Binding an MmcQ/YjbR family protein with an antibody Fv

How does an antibody grip a surface that mixes oily rings with charged side chains? The rings gain from being covered, while the charges pay for losing water unless they find a partner. That is the problem at this site on our target, an MmcQ/YjbR family DNA-binding protein from Alphaproteobacteria.

Here is the target: MIKPEKLRAEALKLPHALERPHFDWASFRVDAQKGKIFATLPPHHEFSNVFLTPDEQRMLCAAEPRIFFPVPNKWGEKGATSIRLAACDLATLRSALVMSWRHAAPVQLHALLPGK

Here is the starting antibody: VH: EVQLLESGGGLVQPGGSLRLSCAASGFTFDDYEMSWVRQAPGKGLEWVSSIDPDGDYIYYADSVKGRFTISRDNSKNTLYLQMNSLRAEDTAVYYCARTWTMDIDVTNEEVVWGQGTTVTVSS VL: QAVLTQPASLSASPGASASLTCTLRSGINVGKYNIYWYQQKPGSPPQYLLRYYDDSDKQQGSGVPSRFSGSKDASANAGILLISGLQSEDEADYYCMIFHSGAMVFGGGTKLTVL

Predicted complex (target, then binder):
């Protein structure tokens, strides 16, 4: 089980991460030119969303179907993926956040990630 | 161009029912949360209800819970508000609004409004 | 108590500046919110003016003159709409809005009179 406070803490550990409102949701963005949102947290805290490729989404949803499922709309078809926080563990959360962060961050920032 | 056009307003007696529609064009309707906002005569703006892009999450103001039902038909690019058990205090101009999206490009944070449709609840 | 509070009215002279406040309820930190501003003239729907989070994260509405600007006063827990160089057409109702807890939350509105 991942609590919302733990999600925030893990997201904000990533390089240049900052929290911003996205409408009524919390969002976690890369603070850089052309940086994008890499995670969102709705106010009800059942799920968090990450933004993966369709291949990454298929892999995670197949490997951990109790944890990951596509967002059930057009954005899900593009790779937006929900994480069921009650079923998720910390290592799985960290891996998913890094995957999403890499897509949101300009390539020159990728060297700032610890290890590969 | 993004356009939202409300219809279905009119005069209705207390306790009656009315169904509002909002026709959307100029954007991908099923990418967005849609909302209803109302304004009573001489009063401020009041949020009424919101529905997420696929209809899984629906929210109501306490003043309308149990009486109003928001819905959408994504195949027709149309938002609906079914209003039952109407009261004099429901008299207002009702606006359709495009509000939330999962678009991760931060330039898409503008709320878009329709022109409104007038509902009058009077004996 | 209301989530957003605006003064009911404000008057200012042509050519002057008006500062319209939008105060968030205690326990809701203005620093964590986009503050949206709308202008409404009689008989018309609200018109989007601008959104303000901070000086590096803000958006002017399409066609909105640069004399409209947003800011925040953290010590007052308030969003601010500044209108400089007031013109007679700026006489209108002004609403602030935030997205909060699954809802759009509006202030009560300020009637700006240009005398």
């Amino acid at each position: 089980m991942i609590k919302p406070e733990k999600l925030r803490a893990e997201a904000l550990k990533l390089p240049h991460a900052l929290e911003r409102p996205h409408f009524d949701w919390a969002s976690f963005r890369v603070d850089a030119q052309k940086g994008k949102i890499f995670a969102t947290l709705p106010p009800h805290h059942e799920f968090s969303n990450v933004f993966l490729t369709p291949d990454e989404q298929r892999m995670l949803c197949a490997a951990e179907p109790r944890i990951f499922f596509p967002v059930p709309n057009k954005w899900g078809e593009k790779g937006a993926t929900s994480i069921r926080l009650a079923a998720c563990d910390l290592a799985t959360l960290r891996s998913a956040l890094v995957m999403s962060w890499r897509h949101a961050a300009p390539v020159q920032l990728h060297a700032l990630l610890p290890g590969k | 161009e993004v356009q939202l056009l409300e219809s279905g307003g009119g005069l209705v007696q207390p306790g009656g029912s009315l169904r509002l529609s909002c026709a959307a064009s100029g954007f991908t309707f099923d990418d967005y949360e849609m909302s209803w906002v109302r304004q009573a005569p001489g009063k401020g703006l009041e949020w009424v209800s919101s529905i997420d892009p696929d209809g899984d999450y629906i929210y109501y103001a306490d003043s309308v819970k149990g009486r109003f039902t928001i819905s959408r038909d994504n195949s027709k690019n149309t938002l609906y508000l079914q209003m039952n058990s109407l009261r004099a205090e429901d008299t207002a101009v009702y606006y359709c609004a495009r509000t939330w999206t999962m678009d991760i490009d931060v330039t898409n944070e503008e709320v878009v409004w329709g022109q409104g449709t007038t509902v009058t609840v009077s004996s | 108590q209301a989530v957003l509070t605006q003064p009911a009215s404000l008057s200012a002279s042509p050519g002057a500046s008006a500062s319209l406040t939008c105060t968030l309820r205690s326990g809701i930190n203005v620093g964590k919110y986009n503050i949206y501003w709308y202008q409404q003239k009689p008989g018309s729907p609200p018109q989007y003016l601008l959104r303000y989070y901070d000086d590096s994260d803000k958006q002017q509405g399409s066609g909105v003159p640069s004399r409209f600007s947003g800011s925040k006063d953290a010590s007052a827990n308030a969003g601010i709409l500044l209108i400089s160089g007031l013109q007679s057409e700026d006489e209108a109702d002004y609403y602030c809005m935030i997205f909060h807890s699954g809802a759009m939350v509006f202030g009560g509105g300020t009637k700006l009179t240009v005398l």

Every structure here is a model, and every verdict on binding is computed rather than measured. Antibody residues carry HC for heavy chain or LC for light chain, numbered sequentially along each; residues without a prefix are the target's. Each variant is made from, and compared with, the best design so far, which we call the baseline.

Would the HC I104P variant be a stronger or a weaker candidate for binding the target? Stronger, the prediction says. In CDR-H3, the isoleucine rests against target K36, I37 and F51. Proline gives up K36, keeps the other two, and adds a backbone-to-backbone hydrogen bond with I37. Its ring restricts the main chain, which may hold the loop in a shape suited to that bond. We carry this change forward.

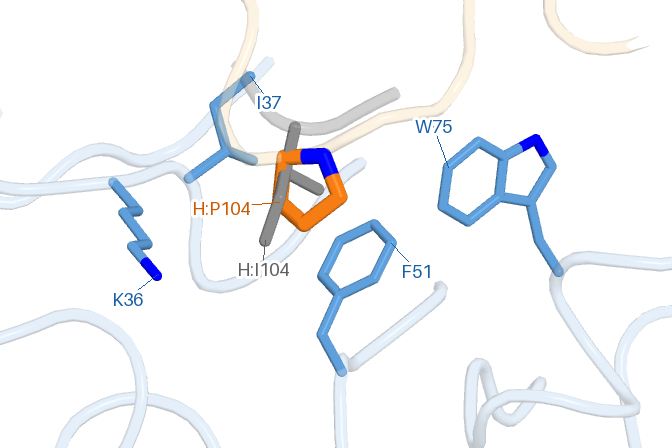
HC I104P beside target K36, I37, F51 and W75, with the old side chain gray, the new one orange and target residues blue. The close-ups each come from a single predicted structure, whose polar contacts are dashed; a bond that most other predictions lack is treated as absent in the text.

Does HC W100H favour binding or disfavour it? It is predicted to favour it. Both side chains, in CDR-H3, lie against target H22, F23 and W25, but histidine also hydrogen-bonds to the backbone of H22. A compact, polar ring plausibly fits this aromatic cluster more comfortably than a bulky indole. Contacts shift elsewhere too, so the gain may not be wholly local. The histidine joins the baseline.

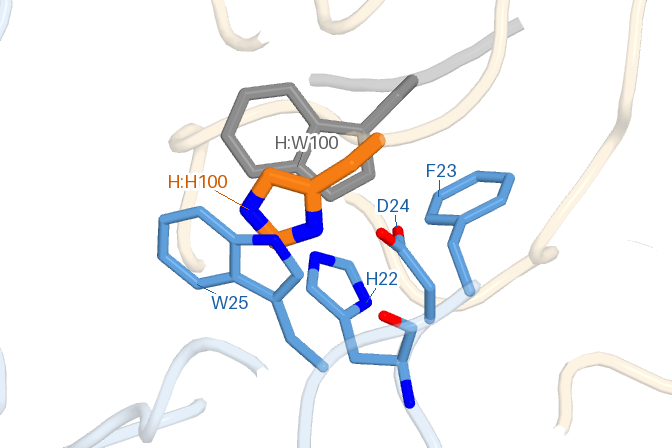
HC W100H with target H22, F23, D24 and W25.

Is LC Y53H something I'd regret ordering? Probably; modelled binding gets worse. This CDR-L2 tyrosine covers target R20 and P21, whereas histidine reaches only P21. Neighbouring LC S56 and LC D57 pick up contacts with R20, but these apparently cannot replace a broad ring lying against the arginine. We keep the tyrosine.

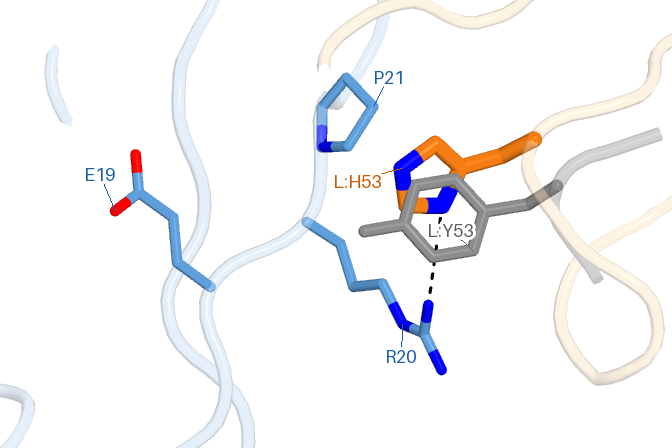
LC Y53H with target E19, R20 and P21.

Might a variant with both HC Y57N and HC E109Y bind more poorly? Yes, poorer binding is expected. In CDR-H2, HC Y57 touches target H44, E46 and F47 and hydrogen-bonds to E46; asparagine finds no lasting partner. In CDR-H3, tyrosine at HC 109 still meets H22 and F23 but loses the glutamate's salt bridge to R29 and its hydrogen bond to the F23 backbone. This variant alone cannot divide the blame, and neither change is kept.

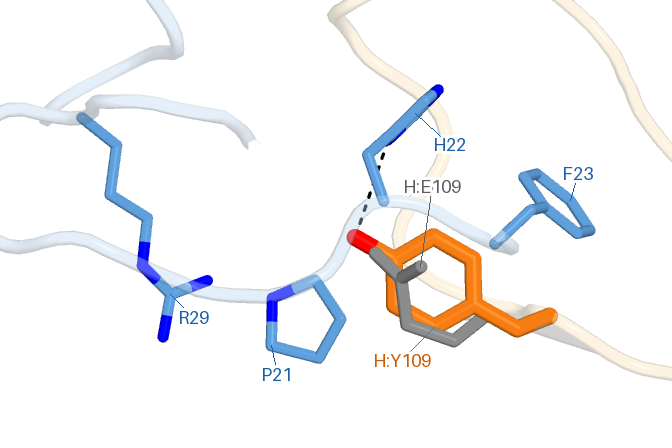
HC E109Y with target P21, H22, F23 and R29.

True or false: HC V106R would boost affinity for the target. False; predicted affinity goes down. Valine and arginine alike only graze target H22 and I37 from CDR-H3. The differences lie elsewhere, including loss of the salt bridge from HC E109 to R29. Perhaps an added positive charge disturbs that nearby pairing. The baseline stands.

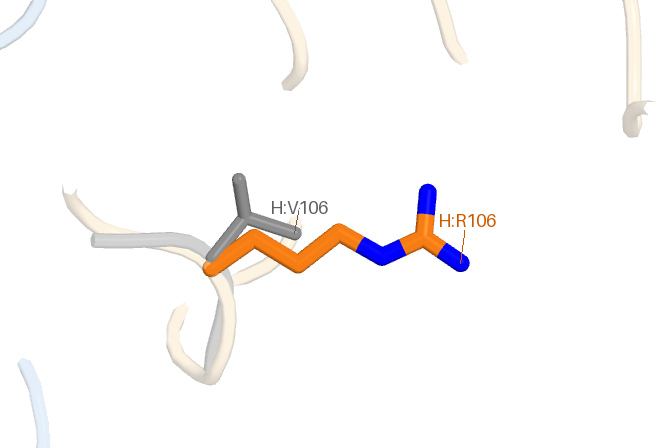
HC V106R, with no target residue near enough to be drawn.

Would HC D56S together with HC Y57A make a stronger or a weaker candidate? Stronger, by the model's reckoning. Neither residue at HC 56 holds the target steadily, and alanine surrenders the tyrosine's contacts with H44, E46 and F47. Beyond CDR-H2, however, HC T107 and LC G102 gain backbone hydrogen bonds to R29 and D24 respectively, and HC E33 no longer sits near the like charge of D24. Trimming this loop may let the antibody settle differently, though we cannot credit either change alone. Both enter the baseline.

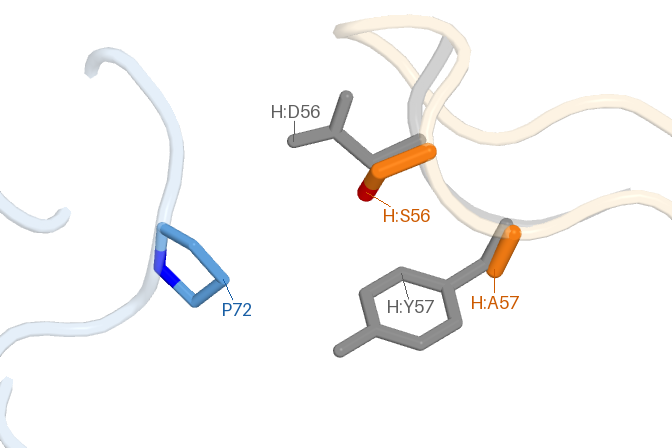
HC D56S and HC Y57A near target P72, with the old binder laid onto the new pose.

Does HC D105P favour binding or disfavour it? It disfavours it heavily in the prediction. The CDR-H3 aspartate lies against target K36 and forms a salt bridge with it. With proline, the antibody cannot be placed reliably, so we have no new contacts to read. Losing the charge, constraining the backbone at this spot, or both could be responsible. The aspartate stays.

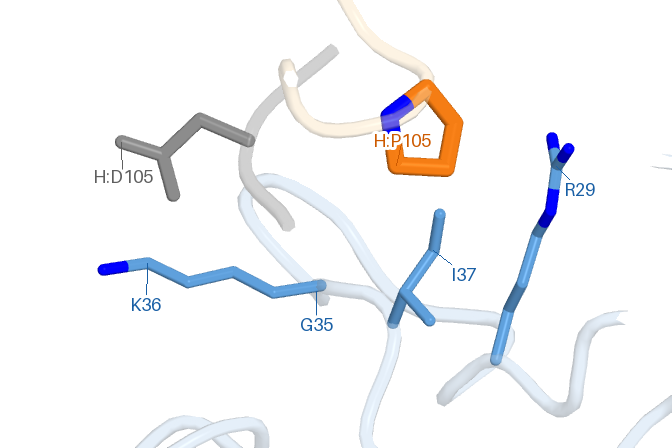
HC D105P laid onto the baseline's pose, with target R29, G35, K36 and I37.

Would I regret ordering HC D30F? Probably, since computed binding weakens. In CDR-H1, the aspartate forms a salt bridge with K74 on a target helix. Phenylalanine still touches that lysine but offers nothing to its charge, which seems a poor exchange. We leave it out.

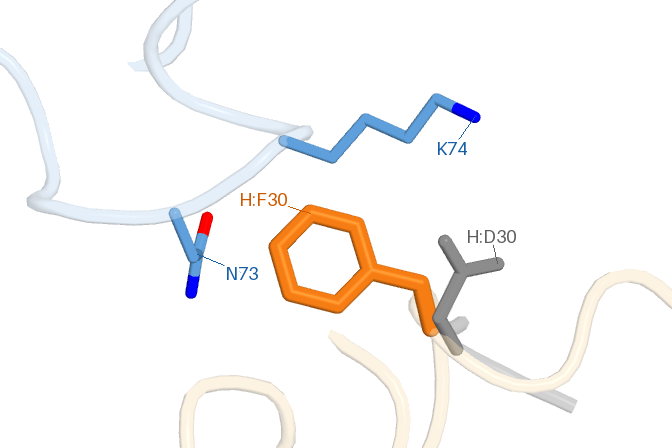
HC D30F with target N73 and K74.

Might the LC N34S variant be expected to bind more poorly? Yes, far poorer binding is predicted. Both asparagine and serine, in CDR-L1, merely brush target P21. The backbone hydrogen bond from LC G102 to D24 disappears, but the contacts do not really explain so large a drop. We retain the asparagine.

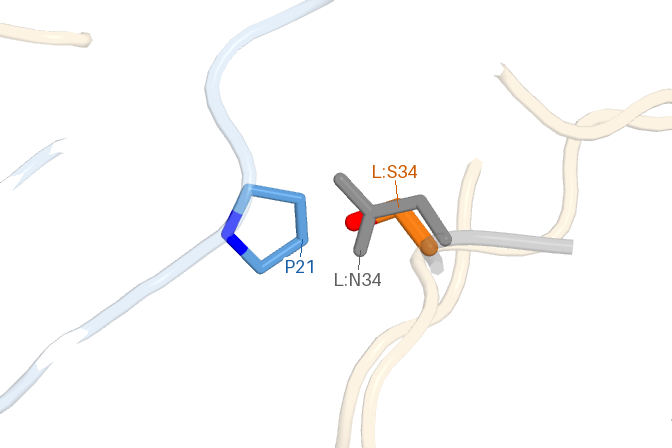
LC N34S with target P21.

True or false: LC D57E would raise affinity. False; modelled affinity falls sharply. This CDR-L2 aspartate pairs with target R20. Glutamate, one methylene longer, pairs with R29 instead, and the backbone hydrogen bonds from HC T107 to R29 and LC G102 to D24 vanish. The extra reach seems to redirect the charge and unsettle other contacts, so the baseline keeps the shorter acid.

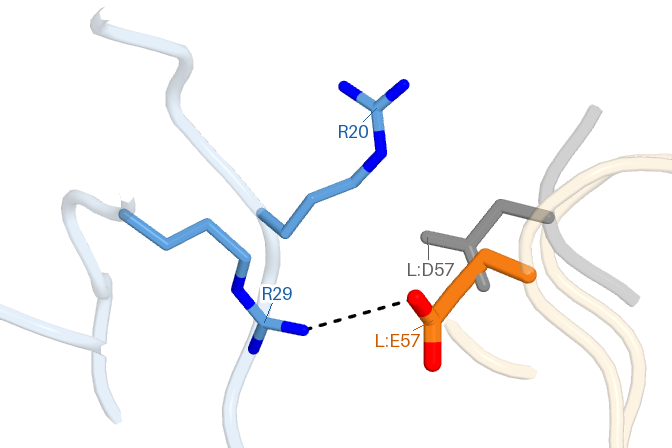
LC D57E with target R20 and R29.

Would HC H100E be a stronger or a weaker candidate? Much weaker, according to the model. Histidine nestles against target H22, F23 and W25; glutamate keeps only F23 and brings its negative charge close to D24. Lost packing and repulsion probably compound each other, and we drop the change.

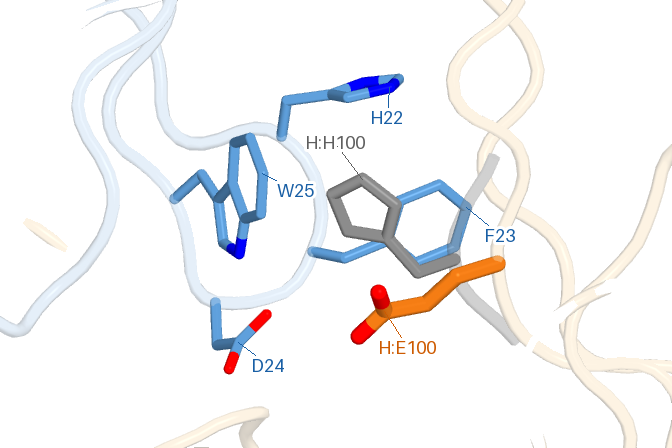
HC H100E with target H22, F23, D24 and W25.

Does HC H100Y favour binding or disfavour it? Disfavours it, the calculation suggests. Of the histidine's three partners, tyrosine holds only F23, and nearby HC M102 loses touch with W25 and N49. Taken with tryptophan and glutamate, this suggests that the position suits a small ring in particular. Histidine remains.

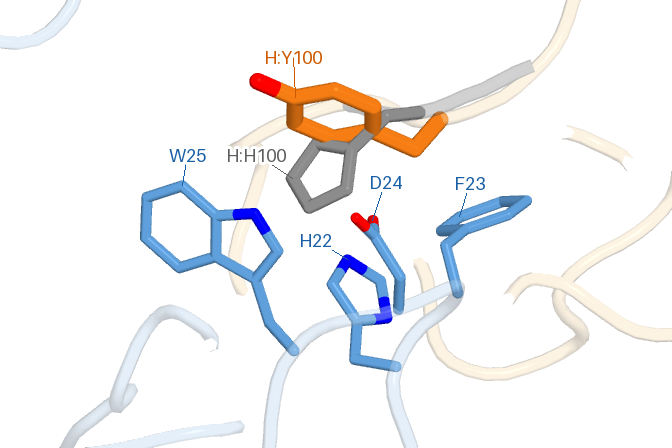
HC H100Y with target H22, F23, D24 and W25.

Is HC M102V an order I'd regret? Very likely; predicted binding gets far worse. From CDR-H3, the long, flexible methionine spans target W25, N49, F51, V71 and W75. Short, branched valine reaches only W25 and F51, and HC P104 and HC D105 lose some packing as well. Being hydrophobic is apparently not enough without the length to fill this patch. We keep methionine.

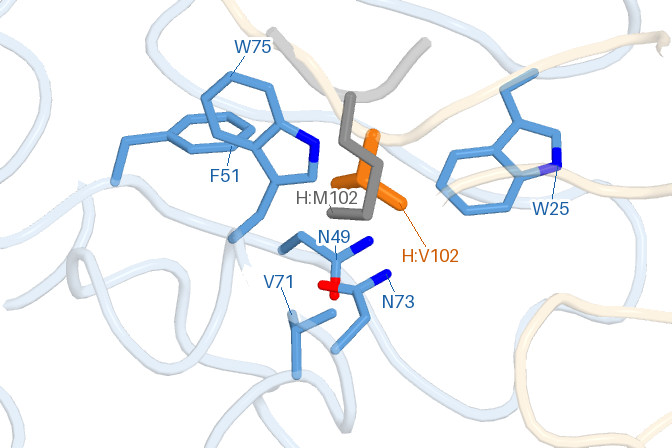
HC M102V with target W25, N49, F51, V71, N73 and W75.

Might HC D30K bind the target more poorly? Yes, much poorer binding is expected. The salt bridge to target K74 gives way to two positive charges side by side. Consider the series at HC 30: the acid fares best, neutral phenylalanine worse and lysine far worse, just as charge complementarity would suggest. The acid stays.

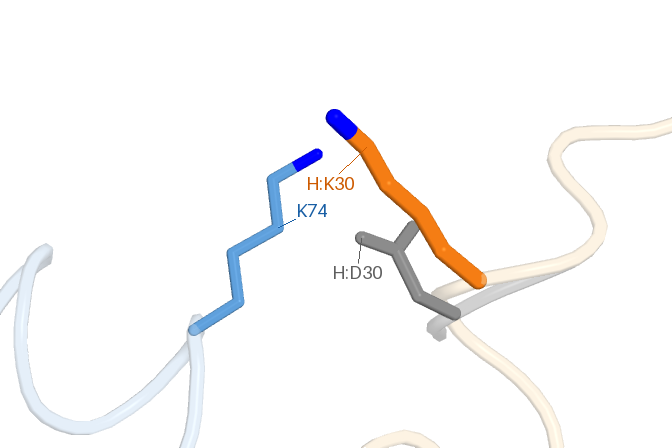
HC D30K with target K74.

True or false: HC E109Y on its own would boost affinity. False; computed affinity declines. Tyrosine preserves the hydrogen bond to target H22 and adds contact with F23, but the salt bridge to R29 goes, along with the hold of HC T107 on that arginine. Both variants carrying this tyrosine lose the bridge, which suggests that R29 is better served by an acid than the site is by another ring. Glutamate is retained.

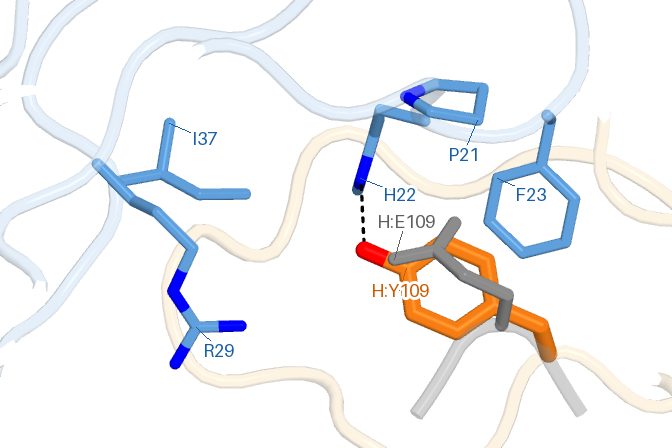
HC E109Y with target P21, H22, F23, R29 and I37.

So which design comes out on top? It carries HC D56S, HC Y57A, HC W100H and HC I104P, and is predicted to bind far better than the start, with a confidently modelled interface.

Here is its sequence: VH: EVQLLESGGGLVQPGGSLRLSCAASGFTFDDYEMSWVRQAPGKGLEWVSSIDPDGSAIYYADSVKGRFTISRDNSKNTLYLQMNSLRAEDTAVYYCARTHTMDPDVTNEEVVWGQGTTVTVSS VL: QAVLTQPASLSASPGASASLTCTLRSGINVGKYNIYWYQQKPGSPPQYLLRYYDDSDKQQGSGVPSRFSGSKDASANAGILLISGLQSEDEADYYCMIFHSGAMVFGGGTKLTVL

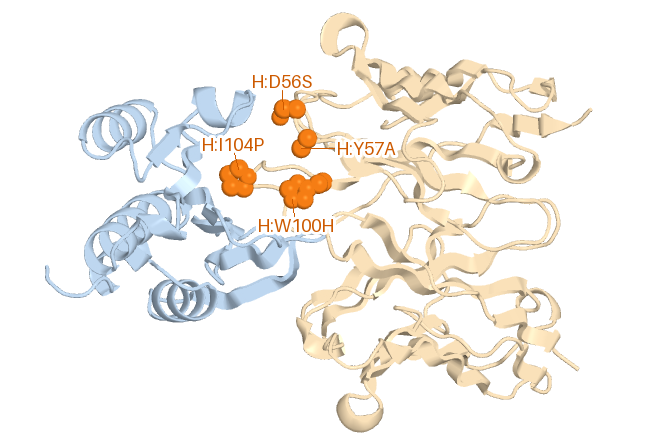
The whole final complex, with the target pale blue, the antibody pale orange and the side chains that differ from the start as orange spheres.

What, then, does this target want? The predictions favour an interface centred on CDR-H3: a compact histidine at HC 100 against H22, F23 and W25, a long methionine at HC 102 across the patch around F51 and W75, and proline at HC 104 pairing backbones with I37. Around that core they favour acids facing the target's positive charges, with HC D30 at K74, HC D105 at K36, HC E109 at R29, and LC D54 and LC D57 at R20. They also prefer tyrosine at LC 53, asparagine at LC 34 and, as a pair, serine and alanine at HC 56 and 57.

They argue against setting like charges together, trading salt bridges for rings, shortening HC M102, lengthening LC D57, and placing proline at HC 105 or arginine at HC 106. In these models, a side chain's reach and shape have to suit its spot as well as its charge does.